A proline at the start of a helix, just past a short acidic loop, marks the site studied here on an RNA polymerase sigma factor of the sigma-70 family. The binder is a 118-residue nanobody, and both chains are numbered sequentially, with no antibody numbering scheme. All structures and outcomes described are model predictions, and none comes from an experiment.

Target sequence: MTAREFLNRPFILNNKINDKKIKLGYYRELSCSVSSPGFEEHYSSNRNIKAPFERYLEKIDALEEELAEDYKKLEELRCELDSAIDLVEDPMEQMILRYRYIELKSMPEISVQMYYSLRWTKRLHRRALDSFERSHP

Starting nanobody: QVQLVEYGGGSVQAGGYLRLSCVASGSISSISKMGWYRQAPGKERELVASITSGGTTFYADSVKGRFTISRDNAKNTVYLQMNSLKPEDTAVYYCAALIKRGPPHLYWGQGTQVTVSS

Computed backbone of the complex, before any changes:
Amino acid sequence: MTAREFLNRPFILNNKINDKKIKLGYYRELSCSVSSPGFEEHYSSNRNIKAPFERYLEKIDALEEELAEDYKKLEELRCELDSAIDLVEDPMEQMILRYRYIELKSMPEISVQMYYSLRWTKRLHRRALDSFERSHP
Amino acid sequence: QVQLVEYGGGSVQAGGYLRLSCVASGSISSISKMGWYRQAPGKERELVASITSGGTTFYADSVKGRFTISRDNAKNTVYLQMNSLKPEDTAVYYCAALIKRGPPHLYWGQGTQVTVSS
């Protein structure tokens, strides 16, 4: 796993979380539009087949459970990154890695936060990645 | 908030020595790492040395063997002993403190001038 792949794991998971939140909203809307709970039971011989709105409620419950596990995993990834970034010797380089990969700030946002030009912020970020790679063979 | 004040700058002849100190005050229990940086005119600020709260040190290649960073926890002070000074060491020296908990933040002192004449 490359240093960039390792450091980007919270960002990737955060995007998956956001996608699931959108899907959850969609299923919640569908559950409000399907209100005939007994219809499928009348046409099925399988006692385990559930009404359409109950299937949406099951999907909602499943997504909420996945999201809870994803948030737990996100916190574990942030702790892992915190420990790995601690090995970088330069405090300025550590700070940019934390802003970028733990706080998930964009390079322009980091430049404003640190009071640097965008060009110098990008160069400092490159140096920080090189230092991180040296700390993690 | 953390405040940092540097002391000990000045002018010396090449081959001389200086000892810088940085006194920290405020929310100092949050500091995970402290460092000394320097900036010569027209150049970018560069790391000289750093020390963790646990005492682990790092030195830039240009100062290894000549400079020593240390700390006195009772006085909340970090020192930079600078030996065998060269004209190339002429710069403003800045103390910095990193807080990594919550939003990360790097605090700076105002700087102290070090001038090494040949």
């Amino acid at each position: 796993m490359t240093a960039r792949e390792f450091l980007n794991r919270p960002f990737i998971l955060n995007n998956k979380i956001n996608d699931k939140k959108i899907k959850l909203g969609y299923y919640r809307e569908l559950s409000c539009s399907v209100s005939s709970p007994g219809f499928e039971e009348h046409y099925s011989s399988n006692r385990n087949i559930k009404a359409p709105f109950e299937r949406y409620l099951e999907k909602i419950d499943a997504l909420e459970e996945e999201l809870a596990e994803d948030y737990k995993k996100l916190e574990e990834l942030r702790c892992e990154l915190d420990s790995a970034i601690d090995l970088v010797e330069d405090p300025m380089e550590q700070m940019i890695l934390r802003y970028r990969y733990i706080e998930l700030k964009s390079m322009p946002e980091i430049s404003v936060q640190m009071y640097y030009s965008l060009r110098w912020t990008k160069r400092l970020h490159r140096r920080a990645l090189d230092s991180f790679e040296r700390s993690h063979p | 908030q953390v405040q940092l004040v540097e002391y000990g700058g000045g002018s010396v002849q090449a081959g001389g020595y200086l000892r810088l100190s940085c006194v920290a005050s405020g929310s100092i229990s949050s500091i995970s790492k402290m460092g000394w940086y320097r900036q010569a005119p027209g150049k970018e600020r560069e790391l000289v040395a750093s020390i963790t709260s646990g005492g682990t040190t790092f030195y830039a290649d240009s100062v290894k063997g000549r400079f020593t960073i240390s700390r006195d926890n009772a006085k909340n002070t970090v020192y930079l002993q600078m030996n065998s000074l060269k004209p190339e060491d002429t710069a403003v020296y800045y103390c910095a403190a990193l807080i990594k908990r919550g939003p990360p933040h790097l605090y700076w002192g105002q700087g102290t001038q070090v001038t090494v004449s040949s």

That proline, the target's Pro91, is surrounded by the binder's Lys33, Tyr37, Ser50 and Leu98. The loop before it comprises Val88, Glu89 and Asp90, while the helix continues through Met92, Gln94, Met95, Arg98 and Tyr99, which lie mainly against the binder's CDR3. Each mutant is built on, and compared with, the best design so far, called the template.

For K33P, predicted affinity is severely compromised. In the template, Lys33 of CDR1 hydrogen-bonds to the backbone of the target's Val88 and Glu89 and rests against Pro91. Proline has neither the reach nor the donor group for those bonds, which probably explains why the mutant cannot be placed reliably on the target.

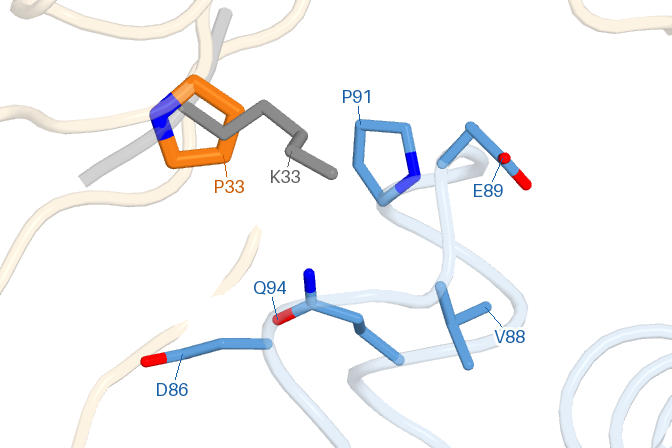
K33P overlaid on the template's pose near the target's Val88, Glu89 and Pro91, with the old side chain in gray, the new one in orange and target residues in blue. Here and below, any dashes link polar atoms that lie close in one sampled model; only those that persist from model to model count as bonds in the text.

If L106Y is introduced, binding is expected to be impaired. Leu106 of CDR3 lies against the target's Met92 and Met95, an apolar patch well matched to an aliphatic side chain. The mutant has no dependable binding mode, perhaps because a rigid ring with a hydroxyl fits poorly there.

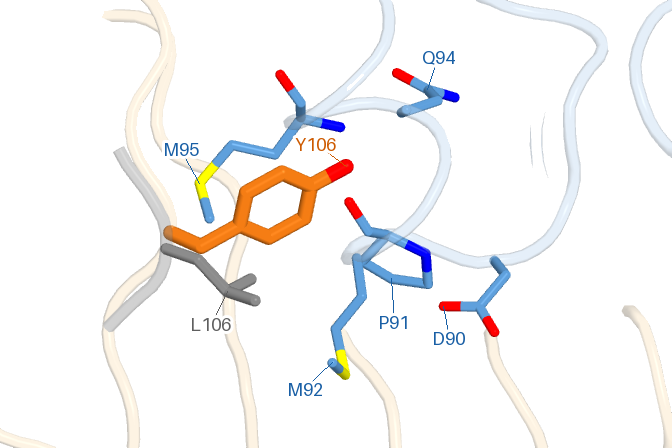
L106Y overlaid on the template's pose, beside the target's Met92 and Met95.

S50D yields a binder predicted to grip the target far less firmly than the template. Ser50 of CDR2 hydrogen-bonds to the backbone of the target's Glu89 and touches Pro91. Aspartate would bring a negative charge toward Glu89 and Asp90 and lacks serine's hydroxyl donor, plausible reasons why no clear complex emerges.

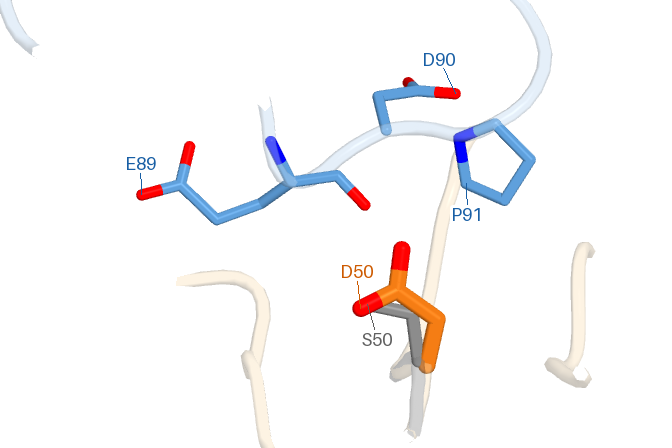
S50D overlaid on the template's pose, with the target's Glu89, Asp90 and Pro91.

As a result of F58E+P103G, much of the predicted affinity is lost. Phe58 of CDR2 lies against the target's Glu89, whereas the binder's Pro103 only grazes the target's Glu103. Glutamate would trade an aromatic surface for like-charge repulsion, and glycine may loosen CDR3, but the mutant's placement is uncertain and the two effects cannot be separated.

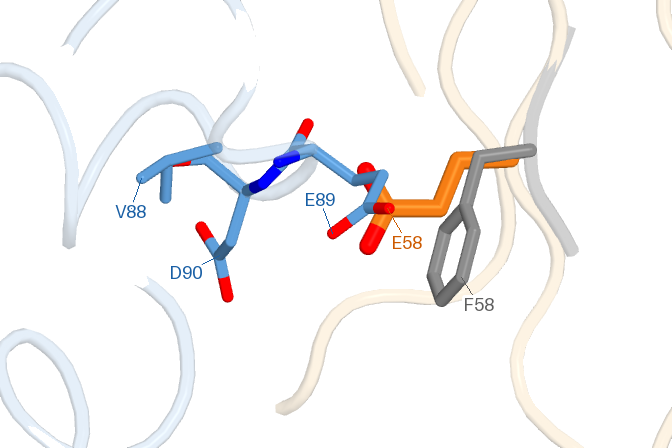
F58E overlaid on the template's pose, next to the target's Val88, Glu89 and Asp90.

For L98P, computed affinity is heavily compromised. The binder's Leu98, near the start of CDR3, covers the target's Pro91, Gln94 and Met95. Proline offers less apolar surface and may distort the base of the loop, and the mutant finds no convincing position.

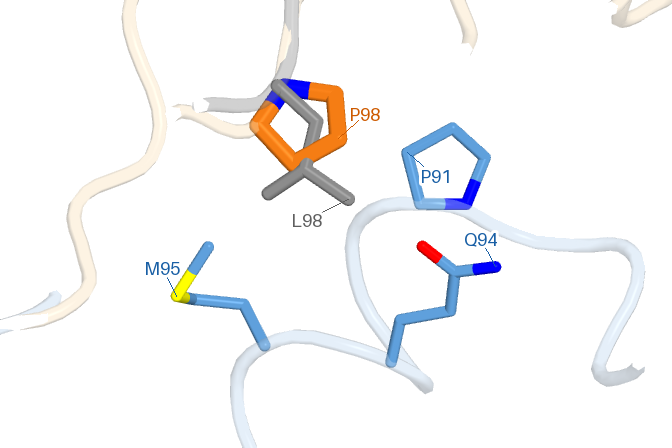
L98P with the target's Pro91, Gln94 and Met95.

If S50I+L98R is introduced, the predicted verdict is a large impairment. Isoleucine cannot make Ser50's hydrogen bond to the target loop, and arginine puts a charge where leucine meets Pro91 and Met95, not far from the target's own Arg98. Either could account for the lack of a well-defined complex.

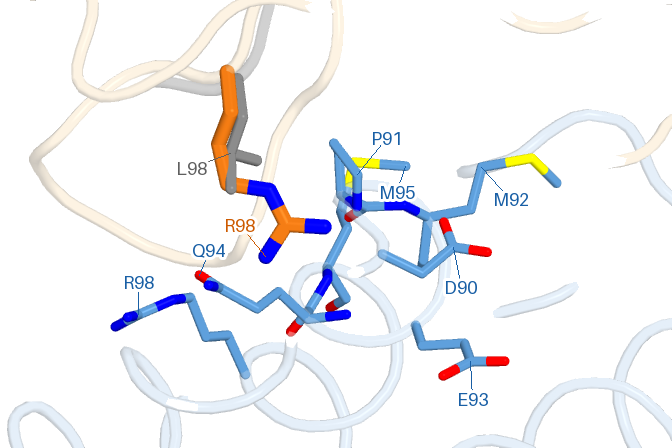
L98R overlaid on the template's pose, among the target's Pro91, Gln94, Met95 and Arg98.

S50K gives a nanobody modelled to hold the target much more weakly. Lysine might seem to complement the target's Glu89 and Asp90, yet no reliable arrangement replaces serine's contacts. Since both charges fare badly here, the fit of a short hydroxyl against the backbone probably matters more than electrostatics.

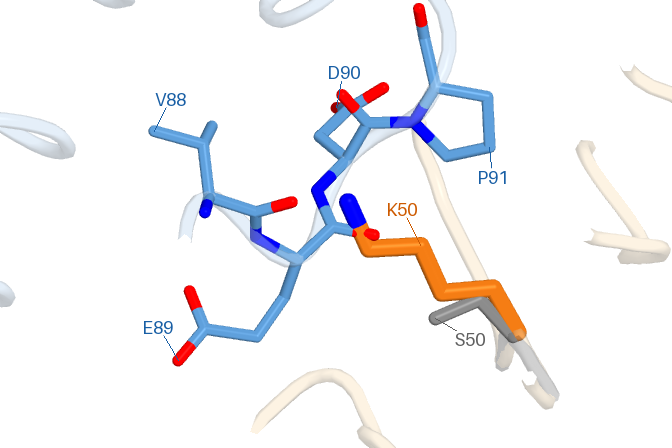
S50K overlaid on the template's pose, near the target's Glu89, Asp90 and Pro91.

Through L98Q, predicted affinity is reduced. Glutamine still touches the target's Pro91 and now hydrogen-bonds to Gln94, but it gives up Met95. Elsewhere, the binder's Lys33 loses its bond to the Val88 backbone, Ser50 its bond to the Glu89 backbone, and Lys100 its packing against the target's Arg98. The new polar contact apparently does not repay the loss of leucine, which may help seat the neighbouring loops.

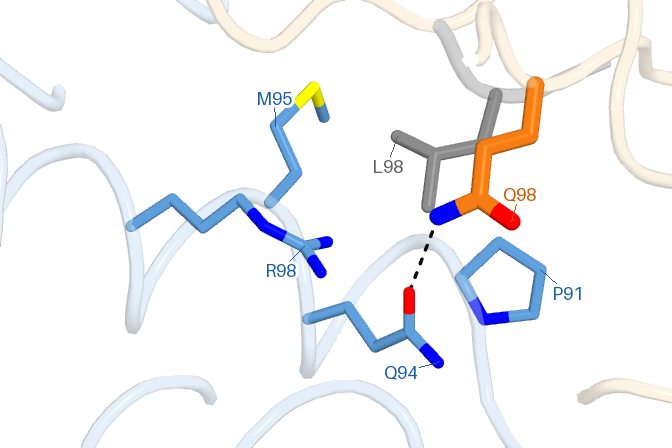
L98Q with the target's Pro91, Gln94, Met95 and Arg98.

For G102I+P104K, modelled affinity is badly compromised. Gly102 of CDR3 only brushes the target's Glu103, but Pro104 nestles against Arg98, Tyr99 and Glu103, and its backbone hydrogen-bonds to Tyr99. The mutant is not placed with any certainty. Either replacement could reshape the loop, and lysine would also bring a like charge toward the target's Arg98.

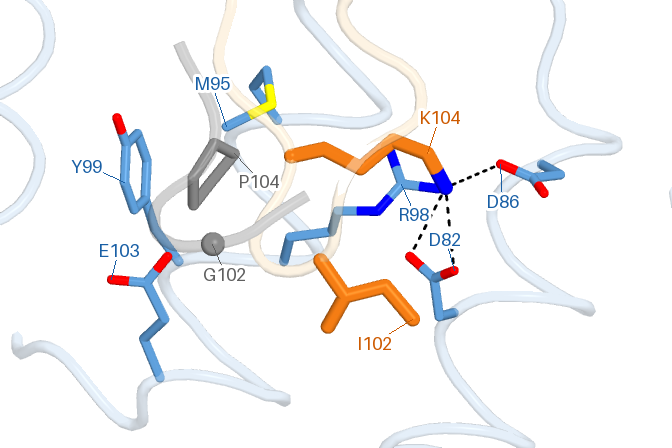
G102I+P104K with the target's Arg98, Tyr99 and Glu103.

If S50Y is introduced, a severe impairment of binding is expected. Tyrosine keeps a hydroxyl but carries it at the far end of a bulky ring, presumably too far out to reproduce serine's bond to the target's Glu89 backbone. No trustworthy complex results, which suggests that size matters as well as the donor group.

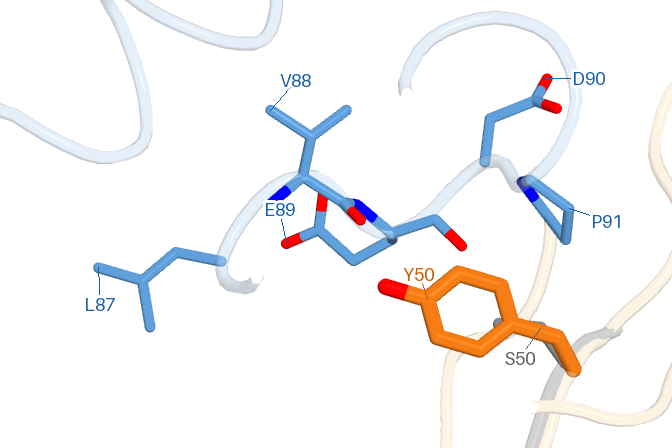
S50Y overlaid on the template's pose, beside the target's Glu89, Asp90 and Pro91.

K33Y+S50R yields a binder computed to grip far less firmly. Both replacements remove side chains that hydrogen-bond to the backbone of the target loop, and both add bulk beside Pro91. The binding mode is unresolved. Given the other results at position 50, arginine could be enough to explain this, so little is learned about tyrosine at position 33.

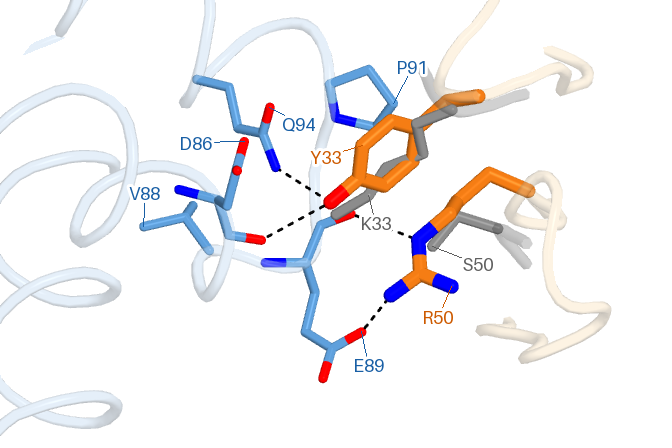
K33Y+S50R with the target's Val88, Glu89 and Pro91.

As a result of K33R+H105K, predicted affinity is gained, and this mutant becomes the template. Where Lys33 bonds to the backbone of the target's Val88 and Glu89, Arg33 bonds to that of Asp86 and Val88 and lies along both Glu89 and Pro91. Its broad guanidinium group is well suited to bridging backbone carbonyls in an acidic region. In CDR3, His105 skims the target's Met95 and Tyr99, and Lys105 only Met95. The contacts point toward arginine as the source of the gain, but neither replacement is tested alone.

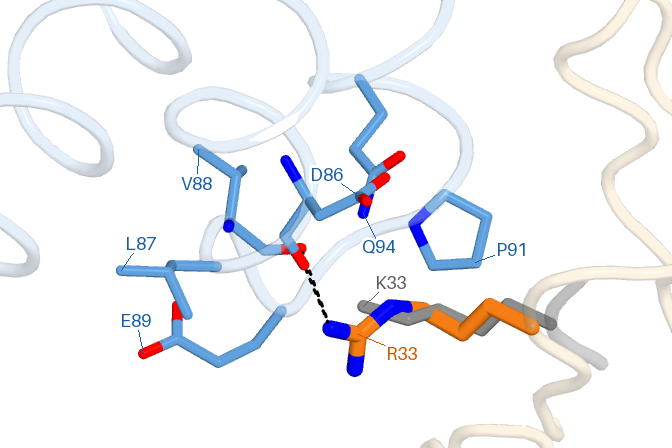
K33R with the target's Asp86, Val88, Glu89 and Pro91.

For S50N+P104I, predicted affinity is greatly compromised. In the new template, Ser50 still bonds to the target's Glu89 backbone, and Pro104 touches Met95 as well as Arg98, Tyr99 and Glu103. Asparagine is polar but larger than serine, and isoleucine is apolar but lacks the ring that constrains the loop. Either mismatch might leave the mutant, as here, without a settled position.

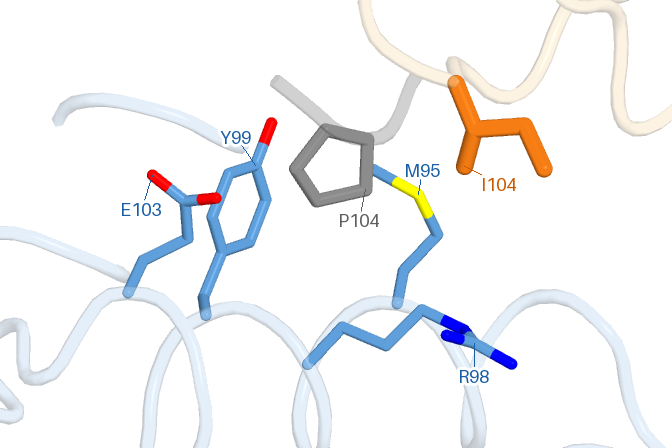
P104I overlaid on the template's pose, among the target's Met95, Arg98, Tyr99 and Glu103.

If F58N+G102A is introduced, the computed verdict is a large impairment. Asparagine removes the aromatic face that Phe58 presents to the target's Glu89, while alanine restricts a CDR3 glycine that hardly meets the target. No credible complex is obtained. Both mutants lacking Phe58 fare badly, with or without an added charge, which suggests that the ring matters, although each also alters CDR3.

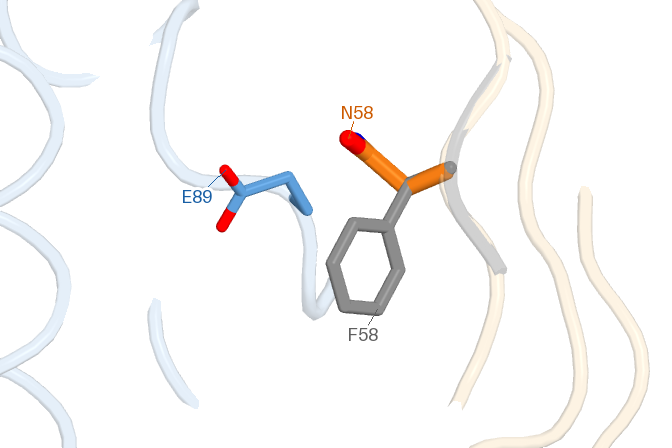
F58N overlaid on the template's pose, next to the target's Glu89.

M34T yields a binder predicted to grip more firmly than the template, and it is carried forward. Neither methionine nor threonine at this CDR1 position makes a lasting contact with the target. Elsewhere, the binder's Leu98 loses its contact with Met95, and Leu106 one with Pro91. The contacts do not explain the gain, though an indirect effect on the adjacent Arg33 is conceivable.

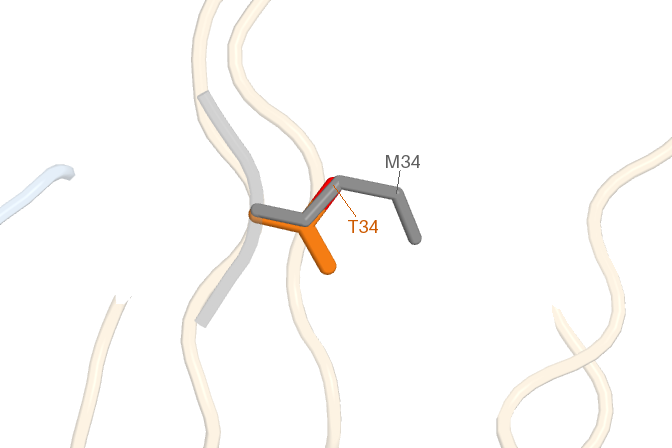
M34T, with no target residue close enough to be drawn.

The best design overall is therefore K33R+M34T+H105K. It is predicted to bind far better than the starting nanobody, and its modelled interface carries moderate confidence.

Final nanobody: QVQLVEYGGGSVQAGGYLRLSCVASGSISSISRTGWYRQAPGKERELVASITSGGTTFYADSVKGRFTISRDNAKNTVYLQMNSLKPEDTAVYYCAALIKRGPPKLYWGQGTQVTVSS

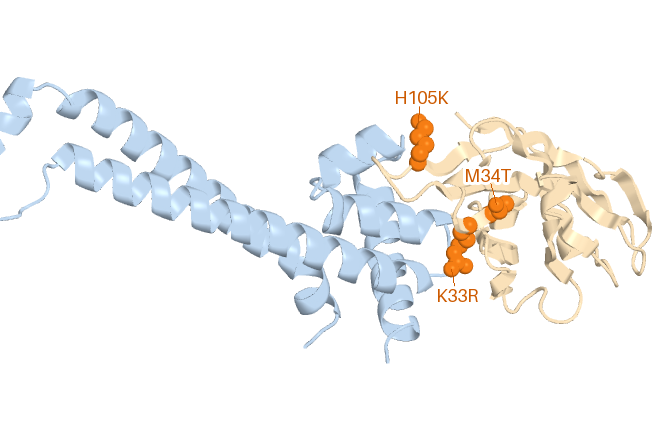
The final complex, with the target in pale blue, the binder in pale orange and the side chains changed by K33R+M34T+H105K as orange spheres.

On this target, the predictions favor a binder that hydrogen-bonds to the backbone of the acidic loop and covers the following helix with apolar side chains. Position 33 suits a long, positively charged donor, with arginine in the best design, accompanied by Thr34 and Lys105. Position 50 calls for the small hydroxyl of serine, and position 58 probably for an aromatic ring against Glu89. Leucines at 98 and 106 cover the target's Pro91, Met92 and Met95, and Pro104 fits against its Arg98 and Tyr99.

Other contacts persist in the final model but are never varied. The binder's Tyr37 hydrogen-bonds to Asp90 and the Met92 backbone, Leu47 and Trp108 rest on Asp90 and Met92 respectively, Lys100 forms salt bridges with Asp82 and Asp86, and Glu44 forms one with Arg123. The predictions argue against proline at 33 or 98, charge or bulk at 50, a polar side chain at 98 and tyrosine at 106. Less certainly, because the evidence comes from paired replacements, they also discourage removing Phe58 or altering the Gly102 to Pro104 stretch of CDR3.